Mutating a nanobody against a class I SAM-dependent methyltransferase

Target, a class I SAM-dependent methyltransferase from Bradyrhizobium: MLTLPTVKVPFTPIDWRGLPRRFIKPNELETLVLLLNGLHATKVAEFGCNEGRTSYLIMQNVPTLVHYIGVDVPPNYQPACAVQRGDMTTAPGRYANADARFTLMLREKGTCDLSATDFGTCDAVFIDGDHSRPVVEYDTALARQIVRSGGLVIWHDYHDLGTVDVRDVLHEQRDAGHDIRHVEGTWLAYEVMP

Starting nanobody, numbered sequentially along the chain: EVQLVESGGGLVQPGGSLRLSCAASDYISSTYTIGWYRQAPGKGREFVAAIILGISTKYADSVKGRFTISRDNSKNTVYLQMNSLRAEDTAVYYCAAFRILPGIGWYWGQGTQVTVSS

Structure prediction before any mutation:
């Protein structure tokens, strides 16, 4: 059961650059672009960038970006959630690597090998990496350290299919007093940093 | 739902100053980004300055050091102080707000003309 308070979002089309849709959920990338443009974001980090398709499309649709950091793991990494084991890539960041604004950070344990000083201050963080509880908890704490006051922490895979731990972690964070909102009709949730 | 009304535009000499105001119909809180955008004839709309979610400010490079955005919460009004005006600052200036809570959305004013000419 999804119990975070919801927000509605208008559909705002983006330029897909001739790429076909790869994600099943409508309105997710469009919402990310809308939020980042609403912040006039200049620096963003993505925890779990995979081949960099989302990174690339965000950079093409958010013209204020100066620096986009994608974090991922090498192909030999084994996700704890079985549903994610088929999602590993041999070409991390490949869609985004040609953009001078993009920095790929590959680490054996991804974000868990990084700390706040590796990023500096960001306007937003998009959490979409390993969906197991220890990693989601680490990523949440790390994102809160690096996102400026008035910036956004954004999570993907907020759903109740029982295949990942994101829902339970976010419900615990809400119960601890964090104002996390679910974007209606998507698997996105976000928090405005105080 | 949020109405924005700009005022303060007009004709001004190069090197002069002008102050734009944007009055909002509802309380502008930390759940809004509010700022100024401009459109010169034959060009696209461009970002000028904004207060991001009530906390930080951002400026386009072309206006940095000359323009200042500010807010008076008691009047629910956002200002753009424009100093050292140049001919290339001639445009229609729009106030716009981006709301992130309780629903995500953009709201735009009708615009006010700023003309910089000798």
């Amino acid at each position: 059961m999804l119990t975070l308070p919801t927000v509605k979002v208008p559909f705002t089309p983006i330029d897909w650059r001739g790429l076909p849709r790869r994600f099943i959920k409508p309105n997710e990338l469009e919402t990310l672009v809308l939020l980042l443009n609403g912040l006039h974001a200049t620096k963003v980090a993505e925890f779990g960038c995979n081949e960099g398709r989302t990174s690339y499309l965000i950079m093409q649709n958010v013209p204020t970006l100066v620096h986009y950091i994608g974090v991922d793991v090498p192909p030999n990494y084994q996700p704890a959630c079985a549903v994610q084991r088929g999602d590993m890539t041999t070409a991390p960041g490949r869609y985004a690597n040609a953009d001078a604004r993009f920095t790929l950070m590959l680490r054996e344990k991804g974000t868990c090998d990084l700390s706040a000083t590796d990023f500096g201050t960001c306007d937003a963080v998009f959490i979409d990496g390993d969906h197991s509880r220890p990693v989601v908890e680490y990523d949440t704490a790390l994102a809160r350290q690096i996102v400026r006051s008035g910036g956004l922490v954004i999570w993907h895979d907020y759903h109740d299919l029982g295949t990942v731990d994101v829902r339970d972690v976010l419900h615990e964070q809400r119960d601890a007093g964090h104002d996390i909102r679910h974007v209606e009709g998507t698997w996105l949730a976000y928090e405005v940093m105080p | 739902e949020v109405q924005l009304v700009e005022s303060g535009g007009g004709l001004v000499q190069p090197g002069g100053s002008l102050r734009l105001s944007c009055a909002a119909s509802d309380y502008i809180s930390s759940t809004y980004t509010i700022g100024w955008y401009r459109q010169a004839p034959g060009k696209g709309r461009e970002f000028v300055a904004a207060i991001i979610l009530g906390i930080s400010t951002k400026y386009a490079d072309s206006v940095k050091g000359r323009f200042t955005i500010s807010r008076d919460n008691s009047k629910n009004t956002v200002y753009l102080q424009m100093n050292s005006l140049r001919a290339e600052d001639t445009a229609v200036y729009y106030c716009a707000a981006f709301r992130i809570l309780p629903g995500i959305g953009w709201y735009w004013g009708q615009g006010t003309q700023v003309t910089v000419s000798s």

Every structure here is computed, and every effect reflects a prediction of the modelled interface, not a measurement.

Round 1. Mutating the nanobody's Phe98 to Ala and Ile100 to Val gives a large predicted loss. In the starting design, these CDR3 residues cover a hydrophobic patch: Phe98 rests on target Leu34, Leu35 and Gly38, and Ile100 on Leu35, Leu152, Tyr190 and Val192. The variant has no reliable placement, perhaps because smaller side chains leave that patch underfilled.

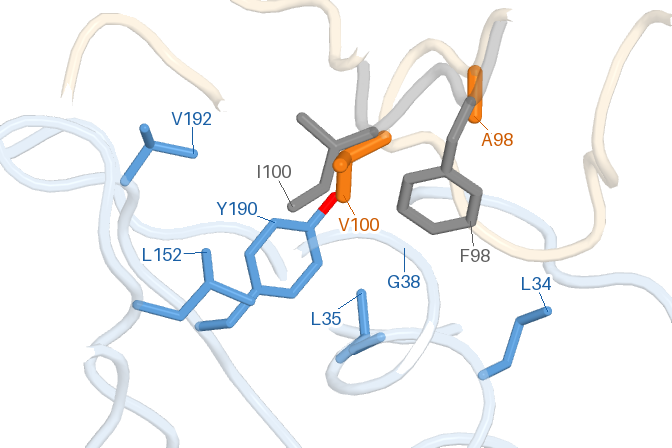
Ile100 to Val and Phe98 to Ala, overlaid on the earlier pose near target Leu34, Leu35 and Tyr190, with old side chains gray, new ones orange and target residues blue. These views use one predicted model apiece and draw its polar contacts as dashes; the text goes by what most predictions agree on, which may be fewer bonds.

Round 2. With Ile52 to Val in CDR2 and Gly103 to Asn in CDR3, the nanobody is predicted to bind more tightly. Val52 keeps contact with target Leu39 but gives up His40. Where Gly103 only grazed the target, Asn103 lies against Lys8 and hydrogen bonds to its backbone, a plausible source of the gain. This becomes the running best.

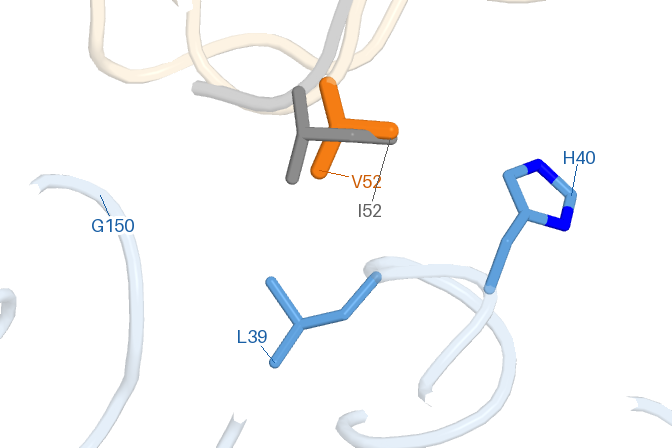
Ile52 to Val, with target Leu39, His40 and Gly150.

Round 3. Thr33 to Ile in CDR1, together with Leu53 to Met in CDR2, is expected to reduce affinity sharply. Thr33 hydrogen bonds to the backbone of target Gly38, and Leu53 touches Leu39 and Gly150. Isoleucine lacks threonine's hydroxyl, which may be why no convincing complex emerges, though Met53 could share the blame.

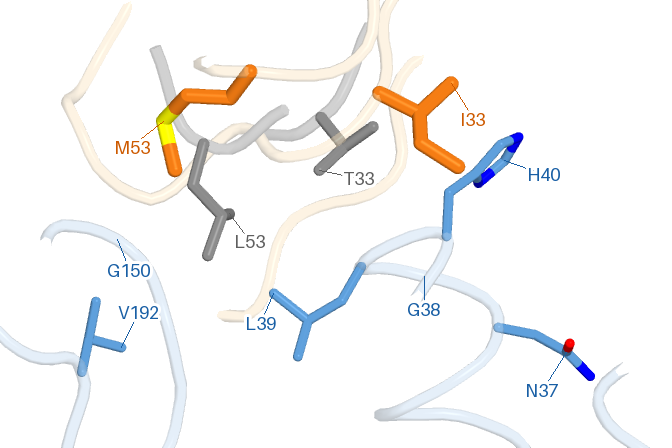
Leu53 to Met and Thr33 to Ile, near target Gly38, Leu39 and Gly150.

Round 4. Phe98 to Gln plus Ile104 to Trp is predicted to be very harmful. Ile104, in CDR3, nestles among target Val7, Val9, Leu34, Leu35 and Tyr190, with a backbone-to-backbone hydrogen bond to Lys8. The variant's position is uncertain; tryptophan may overfill that niche, while glutamine brings a polar amide to the target's leucines.

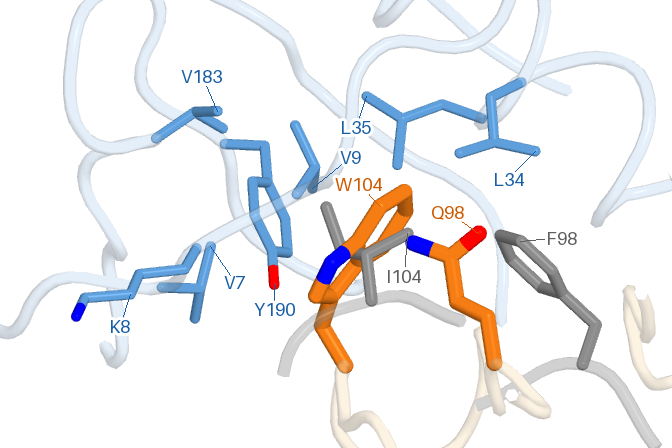
Ile104 to Trp and Phe98 to Gln, near target Val7, Val9, Leu34 and Leu35.

Round 5. Val52 to Phe and Ile104 to Leu are expected to hurt badly. No dependable binding mode remains. A ring may crowd the spot beside target Leu39, or Ile104's niche may need isoleucine's particular branching; the pair cannot separate these explanations.

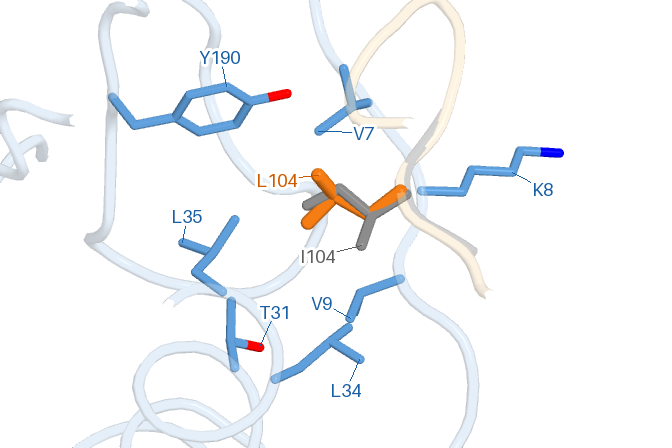
Ile104 to Leu, among target Val7, Val9, Leu34, Leu35 and Tyr190.

Round 6. After Phe98 to Trp and Ile100 to Leu, predicted binding is far weaker. Both side chains stay hydrophobic, yet the model cannot settle on a complex. Shape presumably matters too, since target Leu34, Leu35 and Gly38 may not accommodate the larger indole.

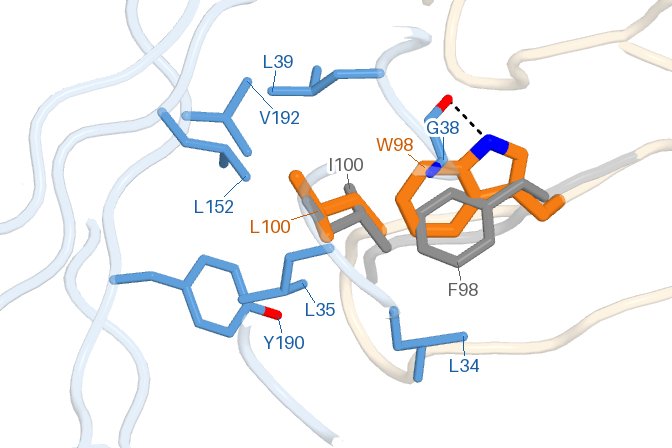
Ile100 to Leu and Phe98 to Trp, near target Leu35, Gly38 and Tyr190.

Round 7. Thr33 to Ile, now with Leu101 to Gly in CDR3, brings a large predicted loss. The variant cannot be placed with confidence. It lacks both the hydroxyl at position 33 and the side chain that leans on target Arg181, and glycine may also loosen the loop.

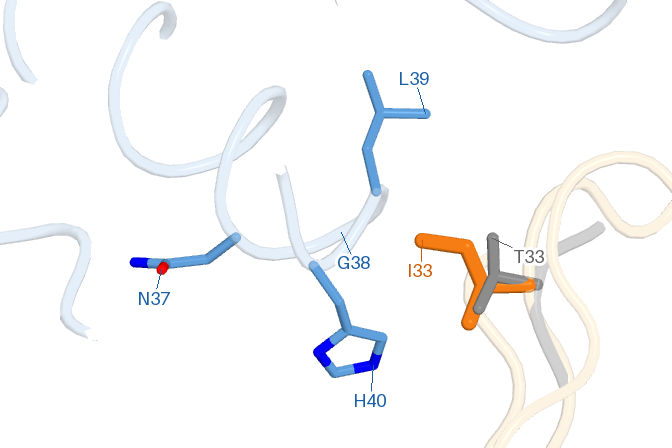
Thr33 to Ile, overlaid on the earlier pose beside target Gly38, Leu39 and His40.

Round 8. Val52 to Thr and Ile55 to Leu, both in CDR2, are expected to reduce affinity. Thr52 trades target Leu39 for contact with His40 and a hydrogen bond to Arg148, while Leu55 loses Ile55's hold on Ser149. The nanobody's Leu53 and Lys58 gain hydrogen bonds, but Lys58 also nears the like-charged target Arg148. That repulsion and the lost packing may outweigh the new bonds, so the round 2 design stays the running best.

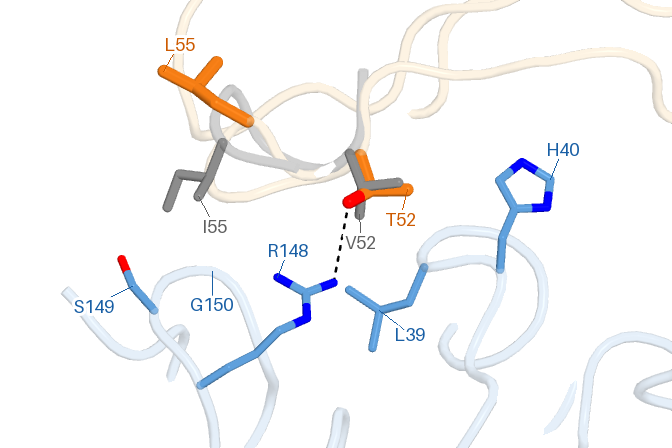
Val52 to Thr and Ile55 to Leu, near target Leu39, His40, Arg148 and Ser149.

Round 9. Lys58 to Arg in CDR2, paired with Ile100 to Leu, is expected to enhance affinity. The local contacts do not explain this. Arg58 stays bonded to the backbone of target His40 but drops the bond to Leu39 and the Asp123 salt bridge, and Leu100 retains only its backbone hydrogen bond to Tyr190. Shifts elsewhere may compensate: although Leu53 leaves target Leu39, the nanobody's Tyr32 now bonds to the backbone of target Gly150, and Ile55 meets Arg148. Both mutations enter the running best, which points to Trp98 as the likelier problem in round 6.

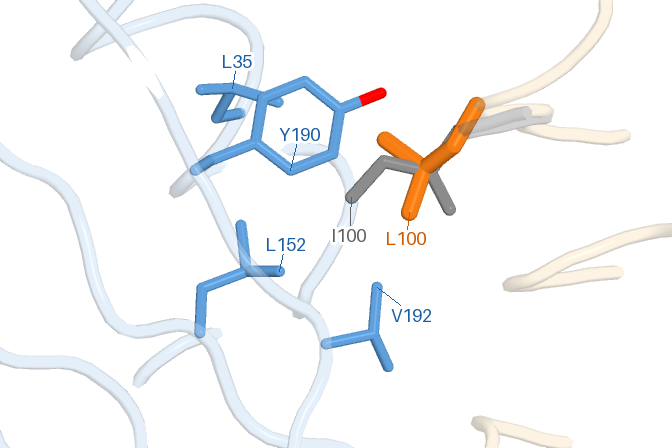
Ile100 to Leu, with target Leu35, Leu152, Tyr190 and Val192.

Round 10. Ile55 to Gln with Phe98 to Thr is predicted to bind much more weakly. No trustworthy arrangement is found. Polar groups replace hydrophobic ones beside target Arg148 and over Leu34 and Leu35, and threonine is probably too small to stand in for the ring.

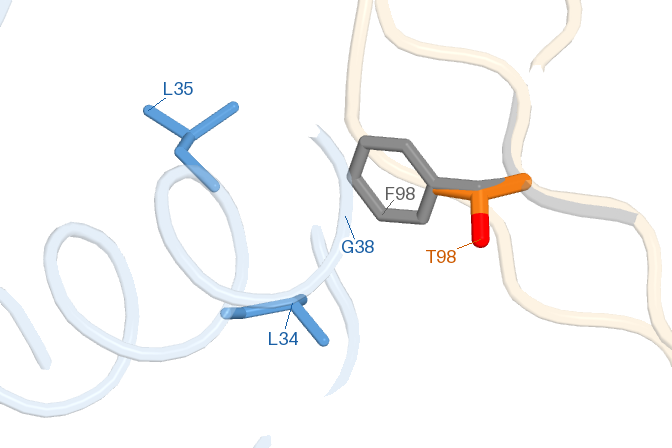
Phe98 to Thr, overlaid on the earlier pose by target Leu34, Leu35 and Gly38.

Round 11. Leu101 to Tyr and Trp106 to Phe, both in CDR3, give a predicted loss. Tyr101 keeps target Arg181 and adds Val7, while Phe106 keeps Gly38 and adds Leu34. The nanobody's Arg58 does lose its packing against target His40, but the contacts offer no clear explanation.

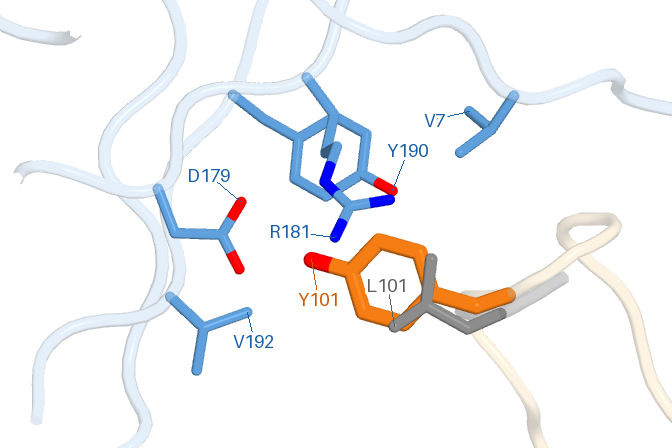
Leu101 to Tyr, near target Val7, Arg181 and Tyr190.

Round 12. Arg58 to Ile and Asn103 to Gly are expected to hurt. Ile58 still touches target His40 but no longer bonds to its backbone, and Gly103 merely brushes Lys8. The nanobody's Ile55, Leu100 and Leu101 also lose contacts, suggesting that the missing hydrogen bonds help seat the loops.

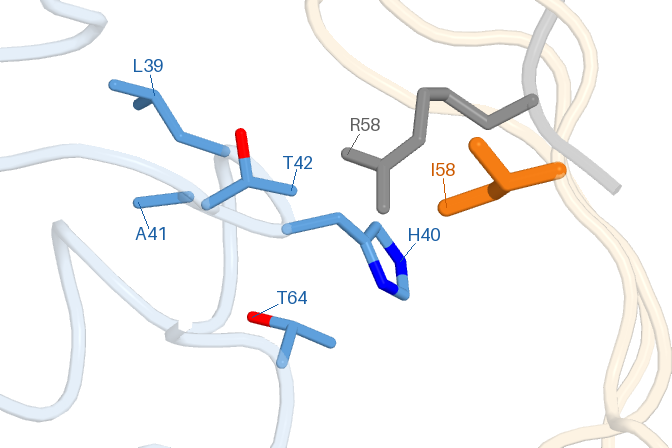
Arg58 to Ile, near target Leu39, His40 and Thr42.

Round 13. Combining Thr33 to Lys with Leu100 to Phe is predicted to be very harmful. The modelled complex becomes unreliable. A long, charged lysine seems a poor substitute for threonine beside target Gly38, and the added ring may disturb the backbone bond to Tyr190.

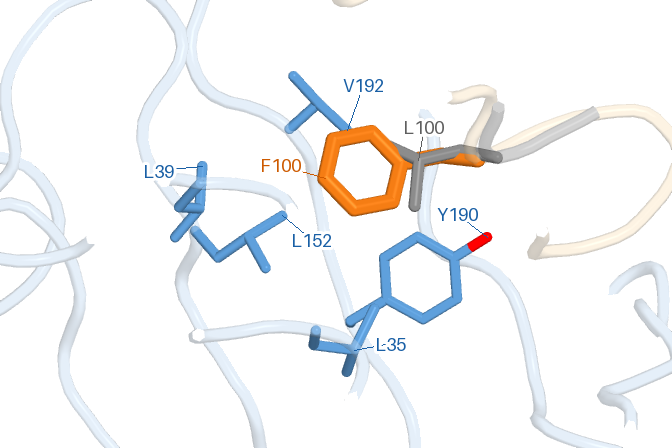
Leu100 to Phe, among target Leu35, Leu152, Tyr190 and Val192.

Round 14. With Thr33 to Gln and Trp106 to Asn, the design is predicted to bind more weakly. It adopts a different pose, in which Gln33 hydrogen bonds to target Thr12 and touches Leu34, while Asn106 bonds to the Lys8 backbone. Both original residues met target Gly38, so they may help fix the nanobody's orientation.

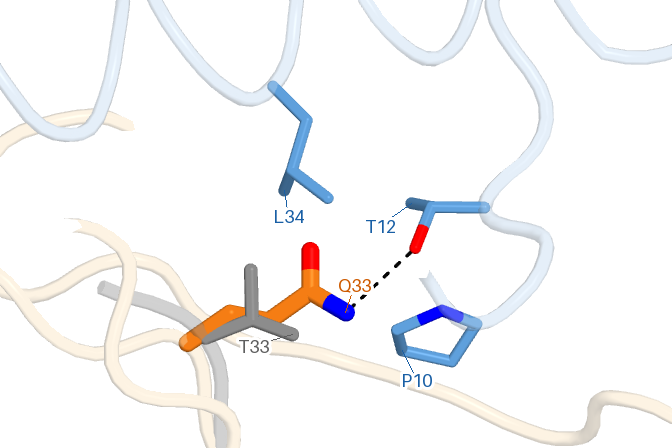
Thr33 to Gln, with the old binder overlaid on the new pose near target Pro10, Thr12 and Leu34.

Round 15. Leu53 to Phe and Ser56 to Ile, both in CDR2, bring a predicted gain. Leu53 touched target Gly150 and made a backbone hydrogen bond to Arg148. Phe53 gives up that bond but spreads across Leu39, Asp123, Arg148, Gly150 and Gly151, where the glycines plausibly leave room for a flat ring. Ile56 only skims target Arg148, so Phe53 is the likelier contributor. Although the nanobody's Tyr32 and Ile55 lose contacts, this is the new running best.

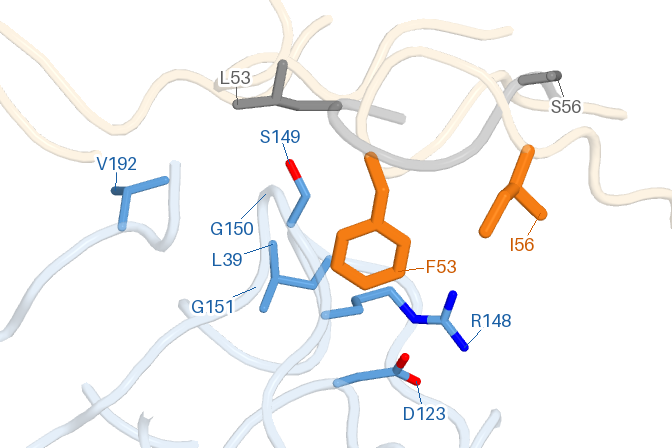
Leu53 to Phe and Ser56 to Ile, near target Leu39, Asp123, Arg148 and Gly150.

Round 16. Phe98 to Gly plus Leu100 to Trp is expected to reduce affinity greatly. No credible docking results. Glycine would leave target Leu34 and Leu35 less covered, and extra bulk at position 100 evidently does not make up for it.

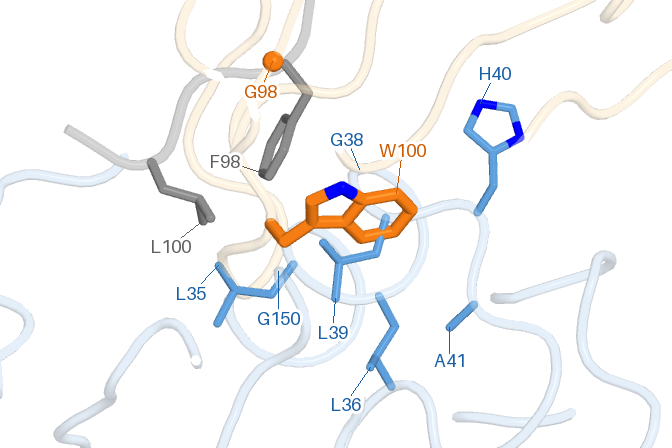
Leu100 to Trp and Phe98 to Gly, overlaid on the earlier pose near target Leu35, Gly38 and Leu39.

Round 17. Phe53 to Leu and Phe98 to Val produce a large predicted loss. The nanobody no longer finds a well-defined position. Earlier running bests carried Leu53, so suspicion falls mainly on losing the ring over target Leu34, Leu35 and Gly38.

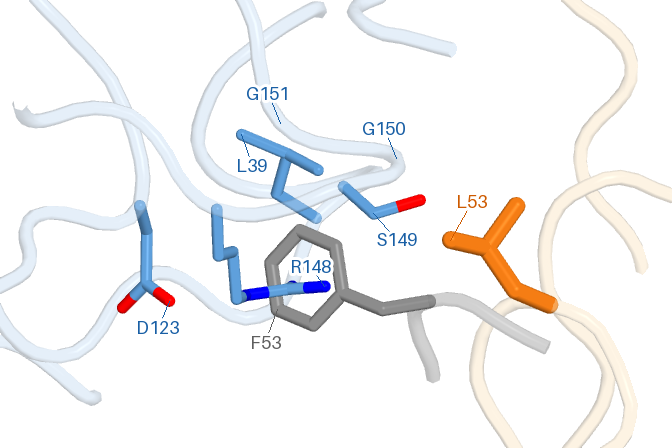
Phe53 to Leu, near target Leu39, Arg148, Gly150 and Gly151.

Round 18. Arg58 to Asn, with Pro102 to Phe in CDR3, is expected to hurt severely. By now Arg58 only brushes target His40, Thr42 and Asp123, and Pro102 hardly reaches Val7, so direct contacts say little about why the pose becomes uncertain. Proline may be holding CDR3 in shape.

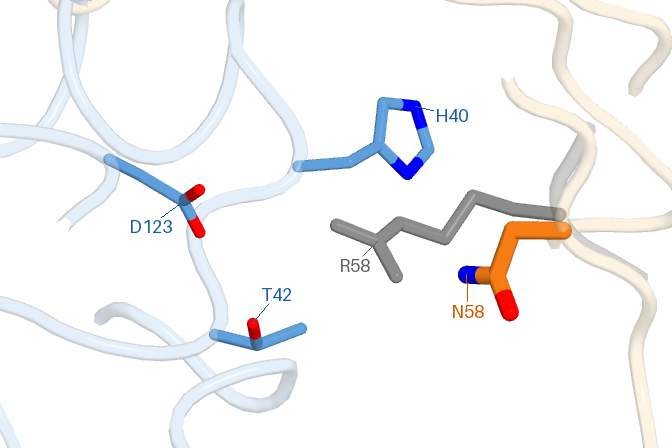
Arg58 to Asn, overlaid on the earlier pose near target His40, Thr42 and Asp123.

The overall best is the round 15 design, which carries Val52, Phe53, Ile56, Arg58, Leu100 and Asn103. It has a confidently modelled interface and is predicted to bind far more tightly than the start.

Final sequence: EVQLVESGGGLVQPGGSLRLSCAASDYISSTYTIGWYRQAPGKGREFVAAIVFGIITRYADSVKGRFTISRDNSKNTVYLQMNSLRAEDTAVYYCAAFRLLPNIGWYWGQGTQVTVSS

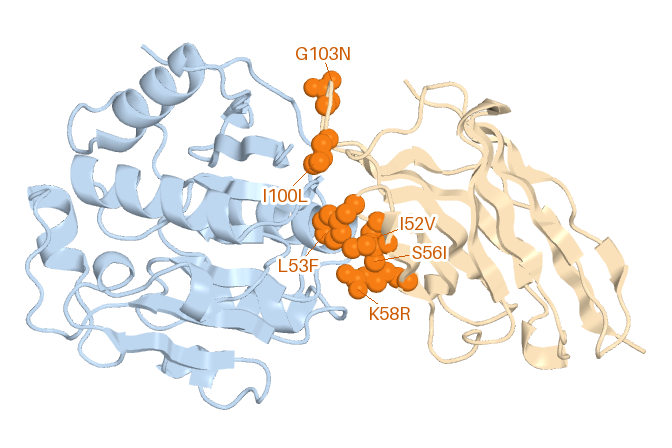
The final complex, with the target pale blue, the nanobody pale orange and side chains that differ from the start as orange spheres.

Because the mutations came in pairs, preferences at single positions are inferences. The predictions favor a hydrophobic CDR3 core, with Phe98 and Ile104 covering target Leu34 and Leu35, Leu101 against Arg181 and Trp106 against Gly38. Every variant replacing Phe98 or Ile104 fares far worse. Around that core, they favor hydrogen bonds from Thr33 to the target's Gly38 backbone, from Asn103 to its Lys8 backbone, and from the backbone of an aliphatic residue 100 to its Tyr190.

In CDR2, the predictions favor a small hydrophobic residue at 52, an aromatic ring at 53 over target Gly150 and Gly151, and arginine at 58. Framework Tyr37 and Phe47, never varied here, hold target His40. The predictions argue against replacing Thr33 or Pro102, putting large rings at 52, 100 or 104, or trading snug hydrophobic packing for extra polar contacts.